Target, an ACT domain-containing protein from Candidatus Micrarchaeota: MKELLVLAKDRIGLLADLSYALGQENVNIESISADTMGDKAVIHLVVSDEKKGKEILERRGFIVLSSDAMVVKVIDRPGELAKVARTLSDAKVNIKNVQLVTKERNIALYLFRVDNVKKASSLLKGYM

Starting antibody Fv: VH: QVQLVQSGAEVKKPGASVKVSCKASGYIFDIHWIHWVRQAPGQGLEWIGKILPYSGYTHFNQKFEDRATLTVDRSTSTVYMELSSLRSEDTAVYYCAKAWENDLDYWGQGTTVTVSS VL: DIQMTQSPSSLSASVGDRVTITCRTSGNIHGFLAWYQQKPGKAPKLLIYNANSLEDAVPSRFSGSGSGTDYTLTISSLQPEDFATYYCQHYYDLPSTFGGGTKVEIK

Computed backbone of the complex, before any changes:
Amino acid sequence: MKELLVLAKDRIGLLADLSYALGQENVNIESISADTMGDKAVIHLVVSDEKKGKEILERRGFIVLSSDAMVVKVIDRPGELAKVARTLSDAKVNIKNVQLVTKERNIALYLFRVDNVKKASSLLKGYM
Amino acid sequence: QVQLVQSGAEVKKPGASVKVSCKASGYIFDIHWIHWVRQAPGQGLEWIGKILPYSGYTHFNQKFEDRATLTVDRSTSTVYMELSSLRSEDTAVYYCAKAWENDLDYWGQGTTVTVSS
Amino acid sequence: DIQMTQSPSSLSASVGDRVTITCRTSGNIHGFLAWYQQKPGKAPKLLIYNANSLEDAVPSRFSGSGSGTDYTLTISSLQPEDFATYYCQHYYDLPSTFGGGTKVEIK
């Protein structure tokens, strides 16, 4: 079973609404966890029907990240993003795209797209 | 500051196509929905569809599904709405609007499209 | 498609009046409703989202309430700048649809 990674605005009732949308069309949540930073939430889901679940969530305006995506928390200081990028390149993980999602205090949340998410996630688990 | 700047007014003949641009700035373009809504003269608002620049995912109002196309150029932070097989009933102001989910928090200035023979 | 019935279609009011606009839906929209203000020649402006959440920089005289199929926008004390047309929008299911509008005029 493949994890769905959802990016959303953090708000009251967020998880309830997400769960309701899936349940109405008979998609069970097998596993769910959420992490918040500023006004953003990152939701990790395992569902009974991944393709149907993604379609339901996108219809309701949720952002379902692609299978080559990961979310990385980085200290917002010069050189810290470069350290993450170097860690990946040293392990021969190609970075397709990096995008700043949000900042809060001294932490920045980045969306990375990579050619090997499993390897990248193992290398960067202290940043996730 | 969030801005959505749309292309200028268009005059078209029935059967033609129109392509309206919406250039975004002041926010993280890829991870916000762009919706398209139109308003015929003296009428209310009609939802056309939406696109997420991050993925290119689109959804359309069924009324427009076979005539409307939404595309994105991420390098210029621009969304395009194309409507084909134009009719006089398509005369309207066309708006793009930004959303984190589906509530349209910032709107473009609108693009007047006039379809007349 | 979920139909939005907005009432009244127009009303006349004086500065300081309490104004109430209703939006009724053909099916339960579970609070996924927004209210917009539109002035002539301008794009709509978001006032209320998720039925009762006030958009940033919108005056507190605006409030939203309701659930299920019945929703209300209230202006507690009408100001000169509030004379406009107001629209509700649901975004529970696709397509998203708008109410027919309520024109608020000076009397």
């Amino acid at each position: 079973m493949k994890e769905l990674l959802v990016l959303a605005k953090d708000r009251i009732g967020l998880l309830a609404d997400l769960s309701y949308a899936l349940g109405q069309e008979n998609v069970n949540i097998e596993s769910i966890s959420a992490d918040t930073m500023g006004d953003k939430a990152v939701i990790h889901l395992v569902v009974s029907d991944e393709k149907k679940g993604k379609e339901i969530l996108e219809r309701r305006g949720f952002i379902v990240l692609s299978s080559d995506a990961m979310v990385v928390k980085v200290i917002d200081r010069p050189g810290e993003l470069a350290k993450v990028a170097r860690t990946l390149s040293d392990a021969k993980v190609n970075i397709k795209n990096v995008q700043l999602v949000t900042k809060e205090r001294n932490i920045a949340l980045y969306l990375f797209r990579v050619d090997n998410v499993k390897k990248a996630s193992s290398l960067l688990k202290g940043y996730m | 500051q969030v801005q959505l700047v749309q292309s200028g007014a268009e005059v078209k003949k029935p059967g033609a196509s129109v392509k309206v641009s919406c250039k975004a700035s002041g926010y993280i373009f890829d991870i916000h929905w762009i919706h398209w809504v139109r308003q015929a003269p003296g009428q209310g608002l009609e939802w056309i569809g939406k696109i997420l620049p991050y993925s290119g995912y689109t959804h359309f109002n069924q009324k427009f599904e076979d005539r409307a196309t939404l595309t994105v150029d991420r390098s210029t932070s621009t969304v395009y709405m194309e409507l084909s097989s134009l009719r006089s009933e398509d005369t309207a102001v066309y708006y793009c609007a930004k959303a984190w989910e589906n509530d349209l928090d910032y709107w473009g200035q609108g693009t007047t499209v006039t379809v007349s023979s | 498609d979920i139909q939005m019935t907005q009432s009244p279609s127009s009303l006349s009011a004086s500065v300081g009046d309490r104004v109430t606009i209703t939006c009724r839906t053909s099916g339960n929209i579970h609070g996924f409703l927004a209210w917009y203000q539109q002035k002539p020649g301008k794009a709509p402006k978001l006032l209320i989202y998720n039925a009762n959440s006030l958009e940033d920089a919108v005056p507190s005289r605006f409030s939203g309430s309701g659930s299920g199929t019945d929703y209300t926008l209230t202006i507690s004390s009408l100001q000169p700048e509030d004379f406009a047309t107001y629209y509700c929008q649901h975004y529970y299911d696709l397509p998203s649809t708008f109410g027919g509008g309520t024109k608020v005029e000076i009397k």

The site combined a largely hydrophobic patch of strands and loops (L7, I63, L65, V101, L111) with a charged region around loop residue R11 and helix residues D17, E58, R59 and R60. Binder residues are marked HC (heavy chain) or LC (light chain), and unmarked residues are the target's. Numbering is sequential along each chain. All complexes were modelled, and all binding outcomes were predicted from them rather than measured.

Trial 1 made HC Y54N + HC Y57L. In CDR-H2, HC Y54 had lain against L65, S66 and L111 and hydrogen-bonded to the backbone and side chain of S66, while HC Y57 touched E58. Per the model, the pair probably lowered affinity sharply. The variant could not be placed reliably, so no new contacts could be read and neither mutation could be blamed alone.

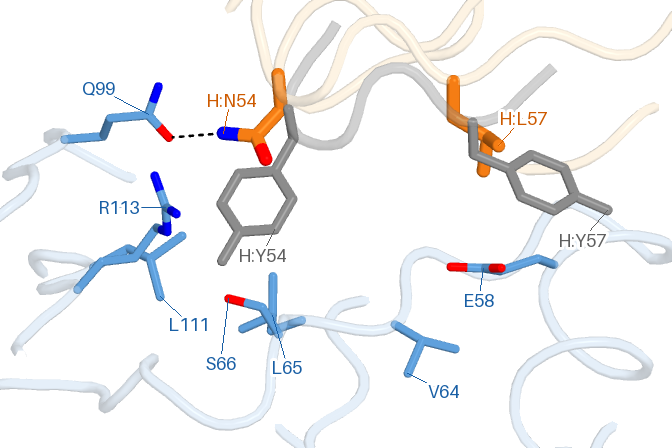
HC Y54N + HC Y57L near E58, L65, S66 and L111, with old side chains gray, new ones orange and target residues blue. In every panel, a dashed line is a polar contact in that particular model; the text follows the consensus of the predictions, so the two can differ.

Trial 2 made HC N102I in CDR-H3, where the asparagine had hydrogen-bonded to the R60 backbone. The binder bearing it was predicted to stick far worse than the running best, still the starting design. No dependable pose emerged, but an isoleucine side chain cannot make that bond and may have left a polar backbone group unpartnered.

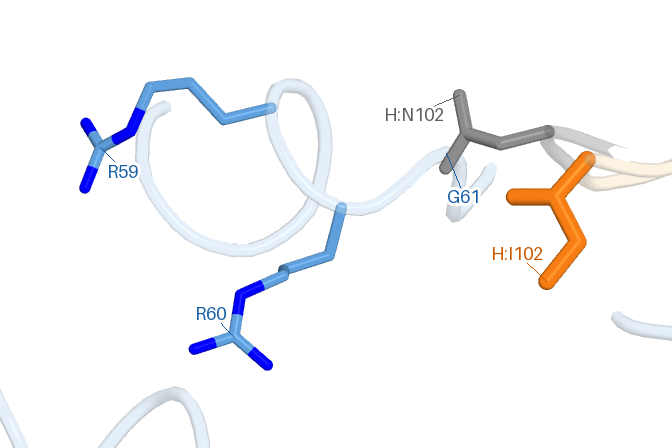
HC N102I beside R59, R60 and G61.

Trial 3 made HC I28T + LC L94F. The CDR-H1 isoleucine had touched Q99 and V101, and the CDR-L3 leucine R59. The pair counted as a predicted upgrade to binding and became the running best. HC T28 stayed against Q99 and added a hydrogen bond to the L100 backbone, while LC F94 rested on R59. The new bond or the broader ring could have been responsible.

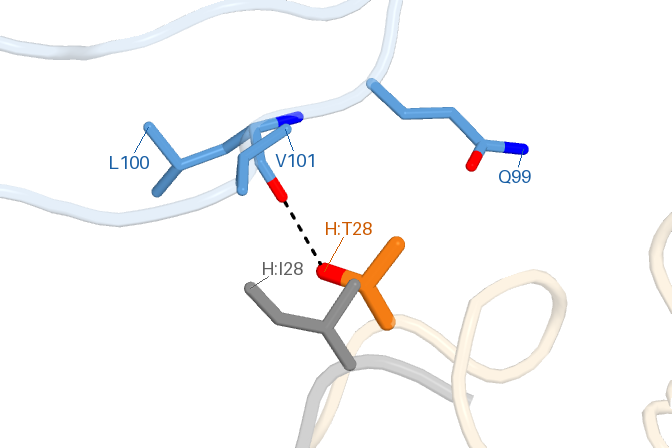
HC I28T beside Q99, L100 and V101.

Trial 4 made HC Y54L, replacing the tyrosine that bonded to S66 and now touched L65, S66, L111 and R113. The computed binding call was a loss. Leucine kept only the L65 contact, which suggested that hydrophobicity alone could not replace the ring's reach and the bonds to S66.

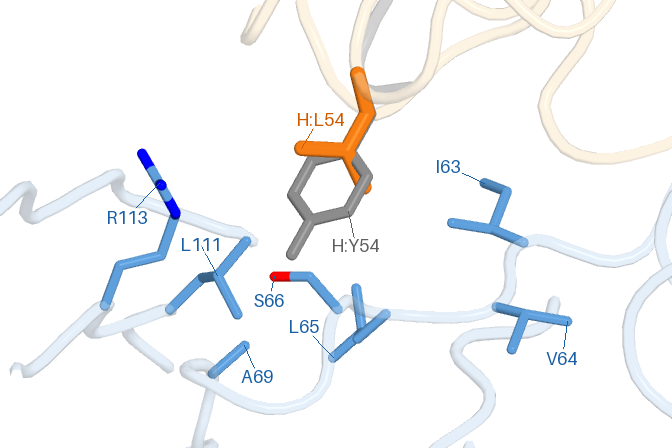
HC Y54L among L65, S66, L111 and R113.

Trial 5 made HC Y57F. In the running best, this tyrosine lay along E55, E58 and R59 and hydrogen-bonded to E55. The modelled interaction was essentially unaffected, and the mutation was not kept. Phenylalanine held E58 and R59 but let go of E55, so the hydroxyl appeared dispensable.

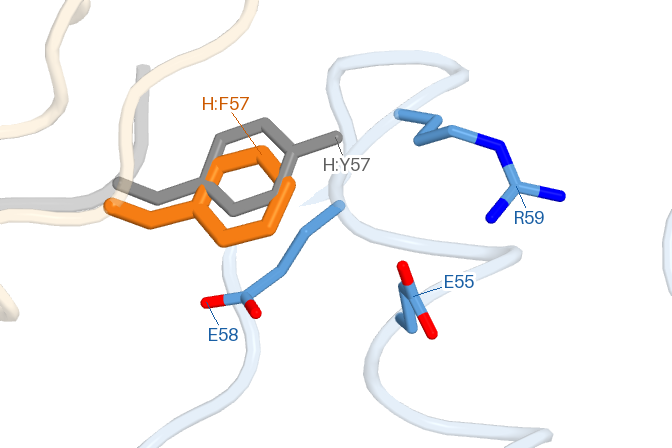
HC Y57F alongside E55, E58 and R59.

Trial 6 made HC K50Y + HC L52W in CDR-H2. The lysine had donated a hydrogen bond to the R59 backbone, and the leucine had rested on I63. Per the model, affinity probably fell steeply. There was no trustworthy pose to inspect. The aromatic rings may have crowded the interface, or the lysine's bond may have been missed.

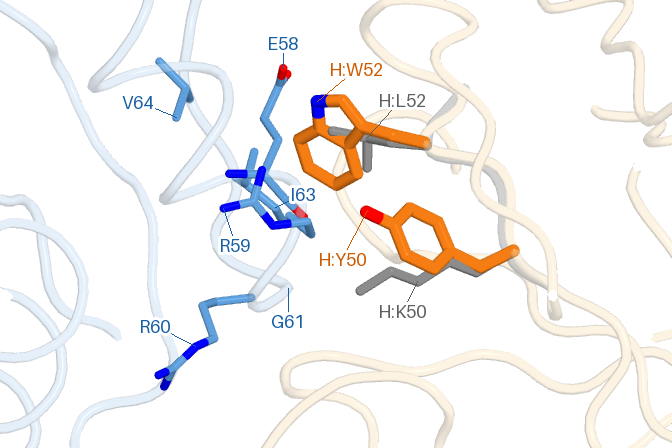
HC K50Y + HC L52W laid onto the earlier design's pose, near E58, R59 and I63.

Trial 7 made HC E101W in CDR-H3, where the glutamate had formed a salt bridge with R11 and touched G61. This binder was expected to stick far worse than the running best. Its position on the target was uncertain, but a bulky neutral ring would plausibly have deprived R11 of its countercharge.

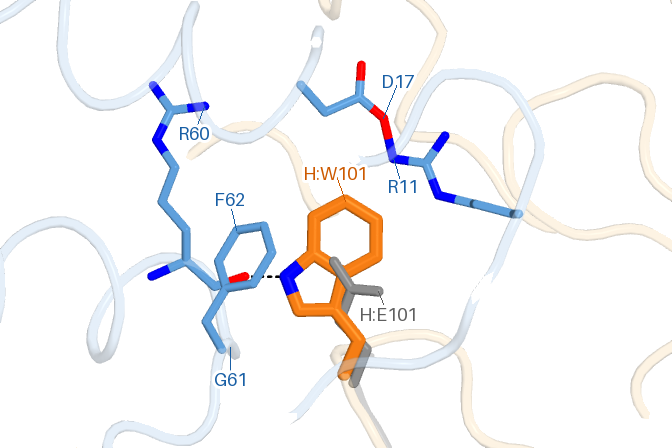
HC E101W near R11, D17 and G61.

Trial 8 made HC D30E + HC W100F. The CDR-H1 aspartate had hydrogen-bonded to Q99. The CDR-H3 tryptophan had sat among L7, A8, K9 and K40, bonding to the A8 backbone. The pair amounted to an upgrade in predicted binding and was carried forward. HC F100 kept those neighbours, gave up the bond and reached I63, while HC E30 only grazed N97 and Q99. An unfavourable approach of HC R74 to R113 also disappeared. The smaller ring may have fitted better, though this trial alone could not show it.

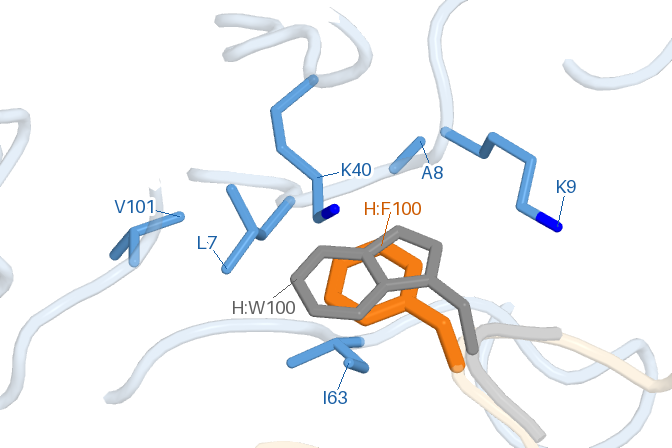
HC W100F among L7, A8, K9, K40 and I63.

Trial 9 made LC F32N in CDR-L1, where the phenylalanine had leaned on D17. The computed binding call was a large gain, and the variant became the running best. LC N32 hydrogen-bonded to R11 and D17. An amide both donates and accepts hydrogen bonds, so it probably suited these charges better than a nonpolar ring. Among other shifts, LC D93 gained a salt bridge with R60, HC E30 a bond to Q99, and HC E101 a bond to the K9 backbone.

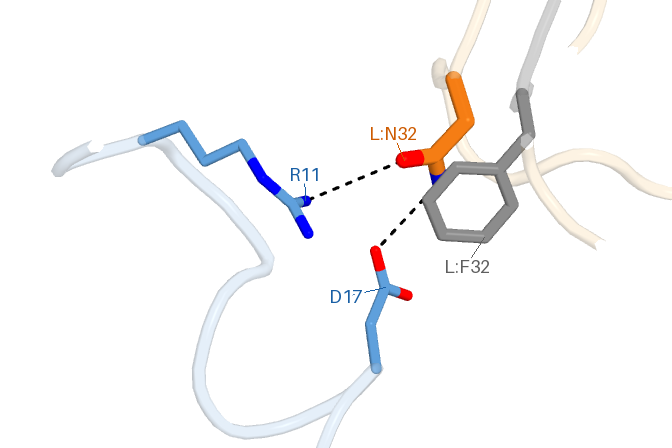
LC F32N beside R11 and D17.

Trial 10 made HC Y54N + HC H59E in CDR-H2. The tyrosine had held L65, S66 and L111, and the histidine had touched R59. The modelled interaction suffered badly. HC E59 formed a salt bridge with R59, but HC N54 merely brushed its patch, HC Y57 lost E55 and R59, and HC R74 again neared R113. Given trial 4, removing the tyrosine was the likelier cause, although HC H59E was never tested alone.

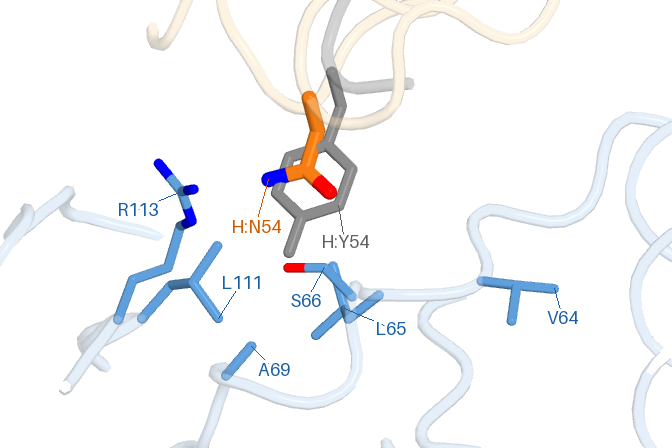
HC Y54N near V64, L65, S66, L111 and R113.

Trial 11 made HC I31L + HC Y57F. The CDR-H1 isoleucine had touched V101, and the tyrosine had bonded to E55. Per the model, the pair probably left affinity about the same, and it was not adopted. HC L31 reached L111 as well as V101, and HC F57 stayed on the helix without the bond. Both conservative swaps seemed tolerated.

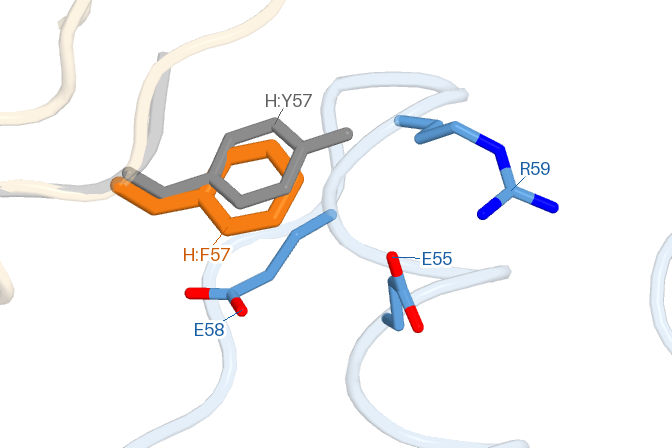
HC Y57F with E55, E58 and R59.

Trial 12 made HC Y57F + LC D93T, changing the tyrosine bonded to E55 and the CDR-L3 aspartate paired with R60. The binder bearing them was predicted to stick about as well as the running best, which was retained. HC F57 kept its packing, while LC T93 made no lasting contact. The salt bridge apparently added little, perhaps because water competed for those charges.

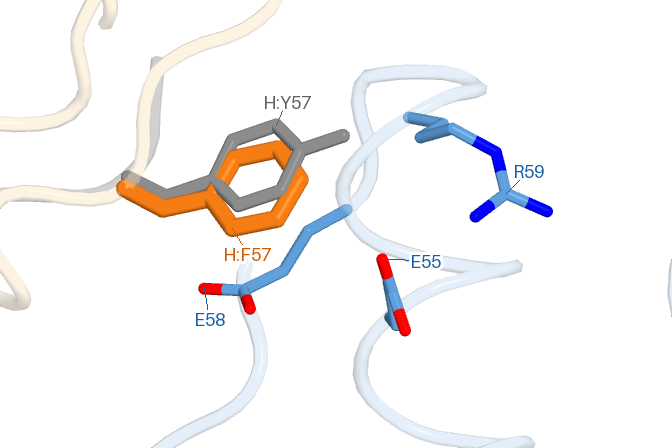
HC Y57F next to E55, E58 and R59.

Trial 13 made HC H32N at a CDR-H1 position with no stable target contact. It proved a neutral mutation for predicted binding and was not kept. The asparagine did not engage the target either, which likely explained the result.

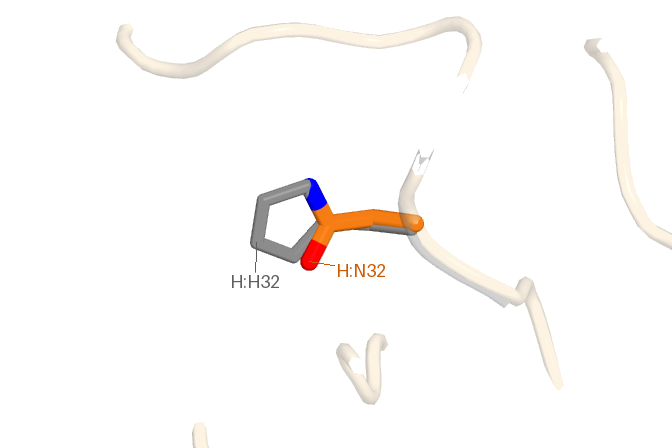
HC H32N, with no target residue close enough to draw.

Trial 14 made HC I31F + HC F100Y. The isoleucine had touched V101, and the phenylalanine L7, A8, K40 and I63. The computed binding call was a large loss. HC Y100 touched A8, K9 and K40 but lost L7 and I63. HC F31 spread over Q99, V101 and L111, while HC T28 and HC E30 lost their packing against Q99. A hydroxyl in nonpolar surroundings, a displaced CDR-H1, or both could have been at fault.

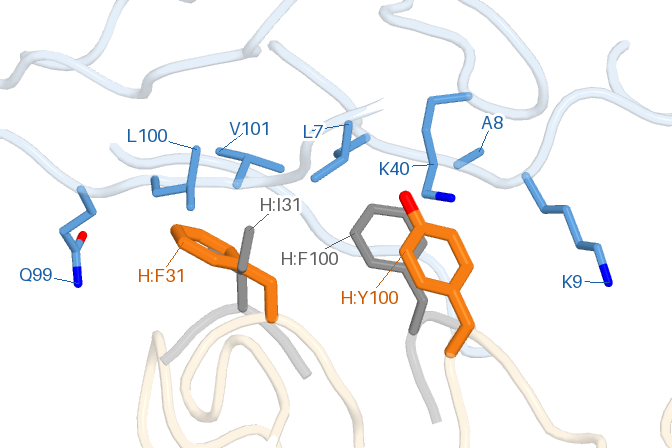
HC I31F + HC F100Y near L7, A8, K9, K40, Q99 and V101.

Trial 15 made HC F100W, restoring the original residue where phenylalanine lay against L7, A8, K40 and I63. The modelled interaction suffered. Tryptophan kept these contacts and added K9 and V101, but neighbouring HC E101 lost its bond to the K9 backbone. The larger ring probably disturbed the loop, which supported a role for HC W100F in trial 8.

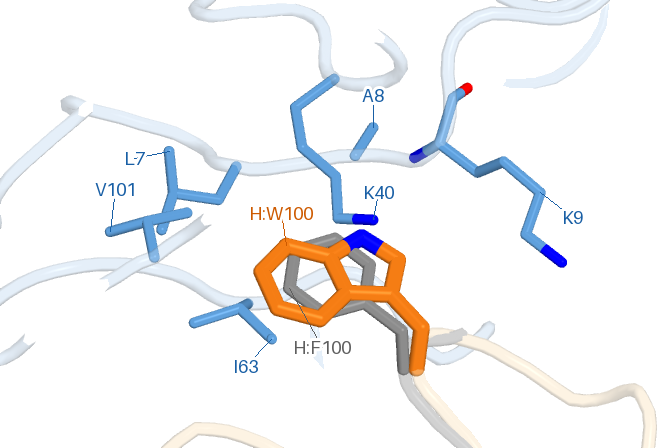
HC F100W among L7, K9, K40, I63 and V101.

The best design came from trial 9, carried HC I28T + HC D30E + HC W100F + LC F32N + LC L94F, and was predicted to bind far better than the start.

Final sequence: VH: QVQLVQSGAEVKKPGASVKVSCKASGYTFEIHWIHWVRQAPGQGLEWIGKILPYSGYTHFNQKFEDRATLTVDRSTSTVYMELSSLRSEDTAVYYCAKAFENDLDYWGQGTTVTVSS VL: DIQMTQSPSSLSASVGDRVTITCRTSGNIHGNLAWYQQKPGKAPKLLIYNANSLEDAVPSRFSGSGSGTDYTLTISSLQPEDFATYYCQHYYDFPSTFGGGTKVEIK

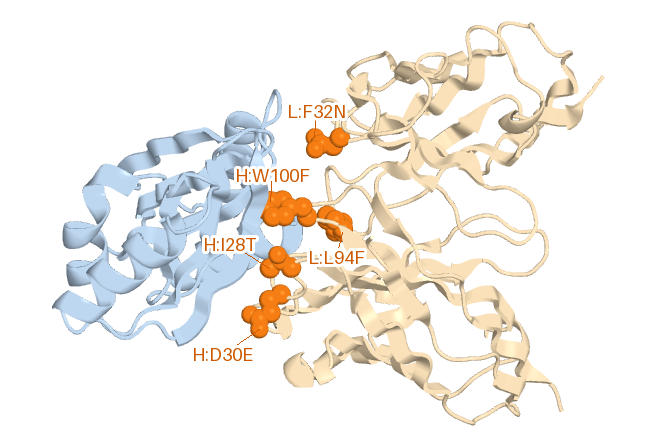
The final complex, with the target pale blue, the binder pale orange and side chains that differ from the start as orange spheres.

Overall, the predictions favored well-fitted aromatic rings on the hydrophobic patch: tyrosine at HC 54 to cover L65 and L111 and bond to S66, and phenylalanine at HC 100 against L7 and I63. In the charged region they favored polar partners, namely asparagine at LC 32 for R11 and D17, glutamate at HC 101 for R11, and asparagine at HC 102 for the R60 backbone. Support for HC T28, HC E30, HC K50, HC L52 and LC F94 came only from paired mutations. HC 32, the HC Y57 hydroxyl and the LC D93 charge appeared open to change. The predictions argued against smaller side chains at HC 54, larger ones at HC 100, and hydrophobic residues at HC 101, HC 102 or LC 32, with less certain warnings about aromatic bulk at HC 31, HC 50 and HC 52.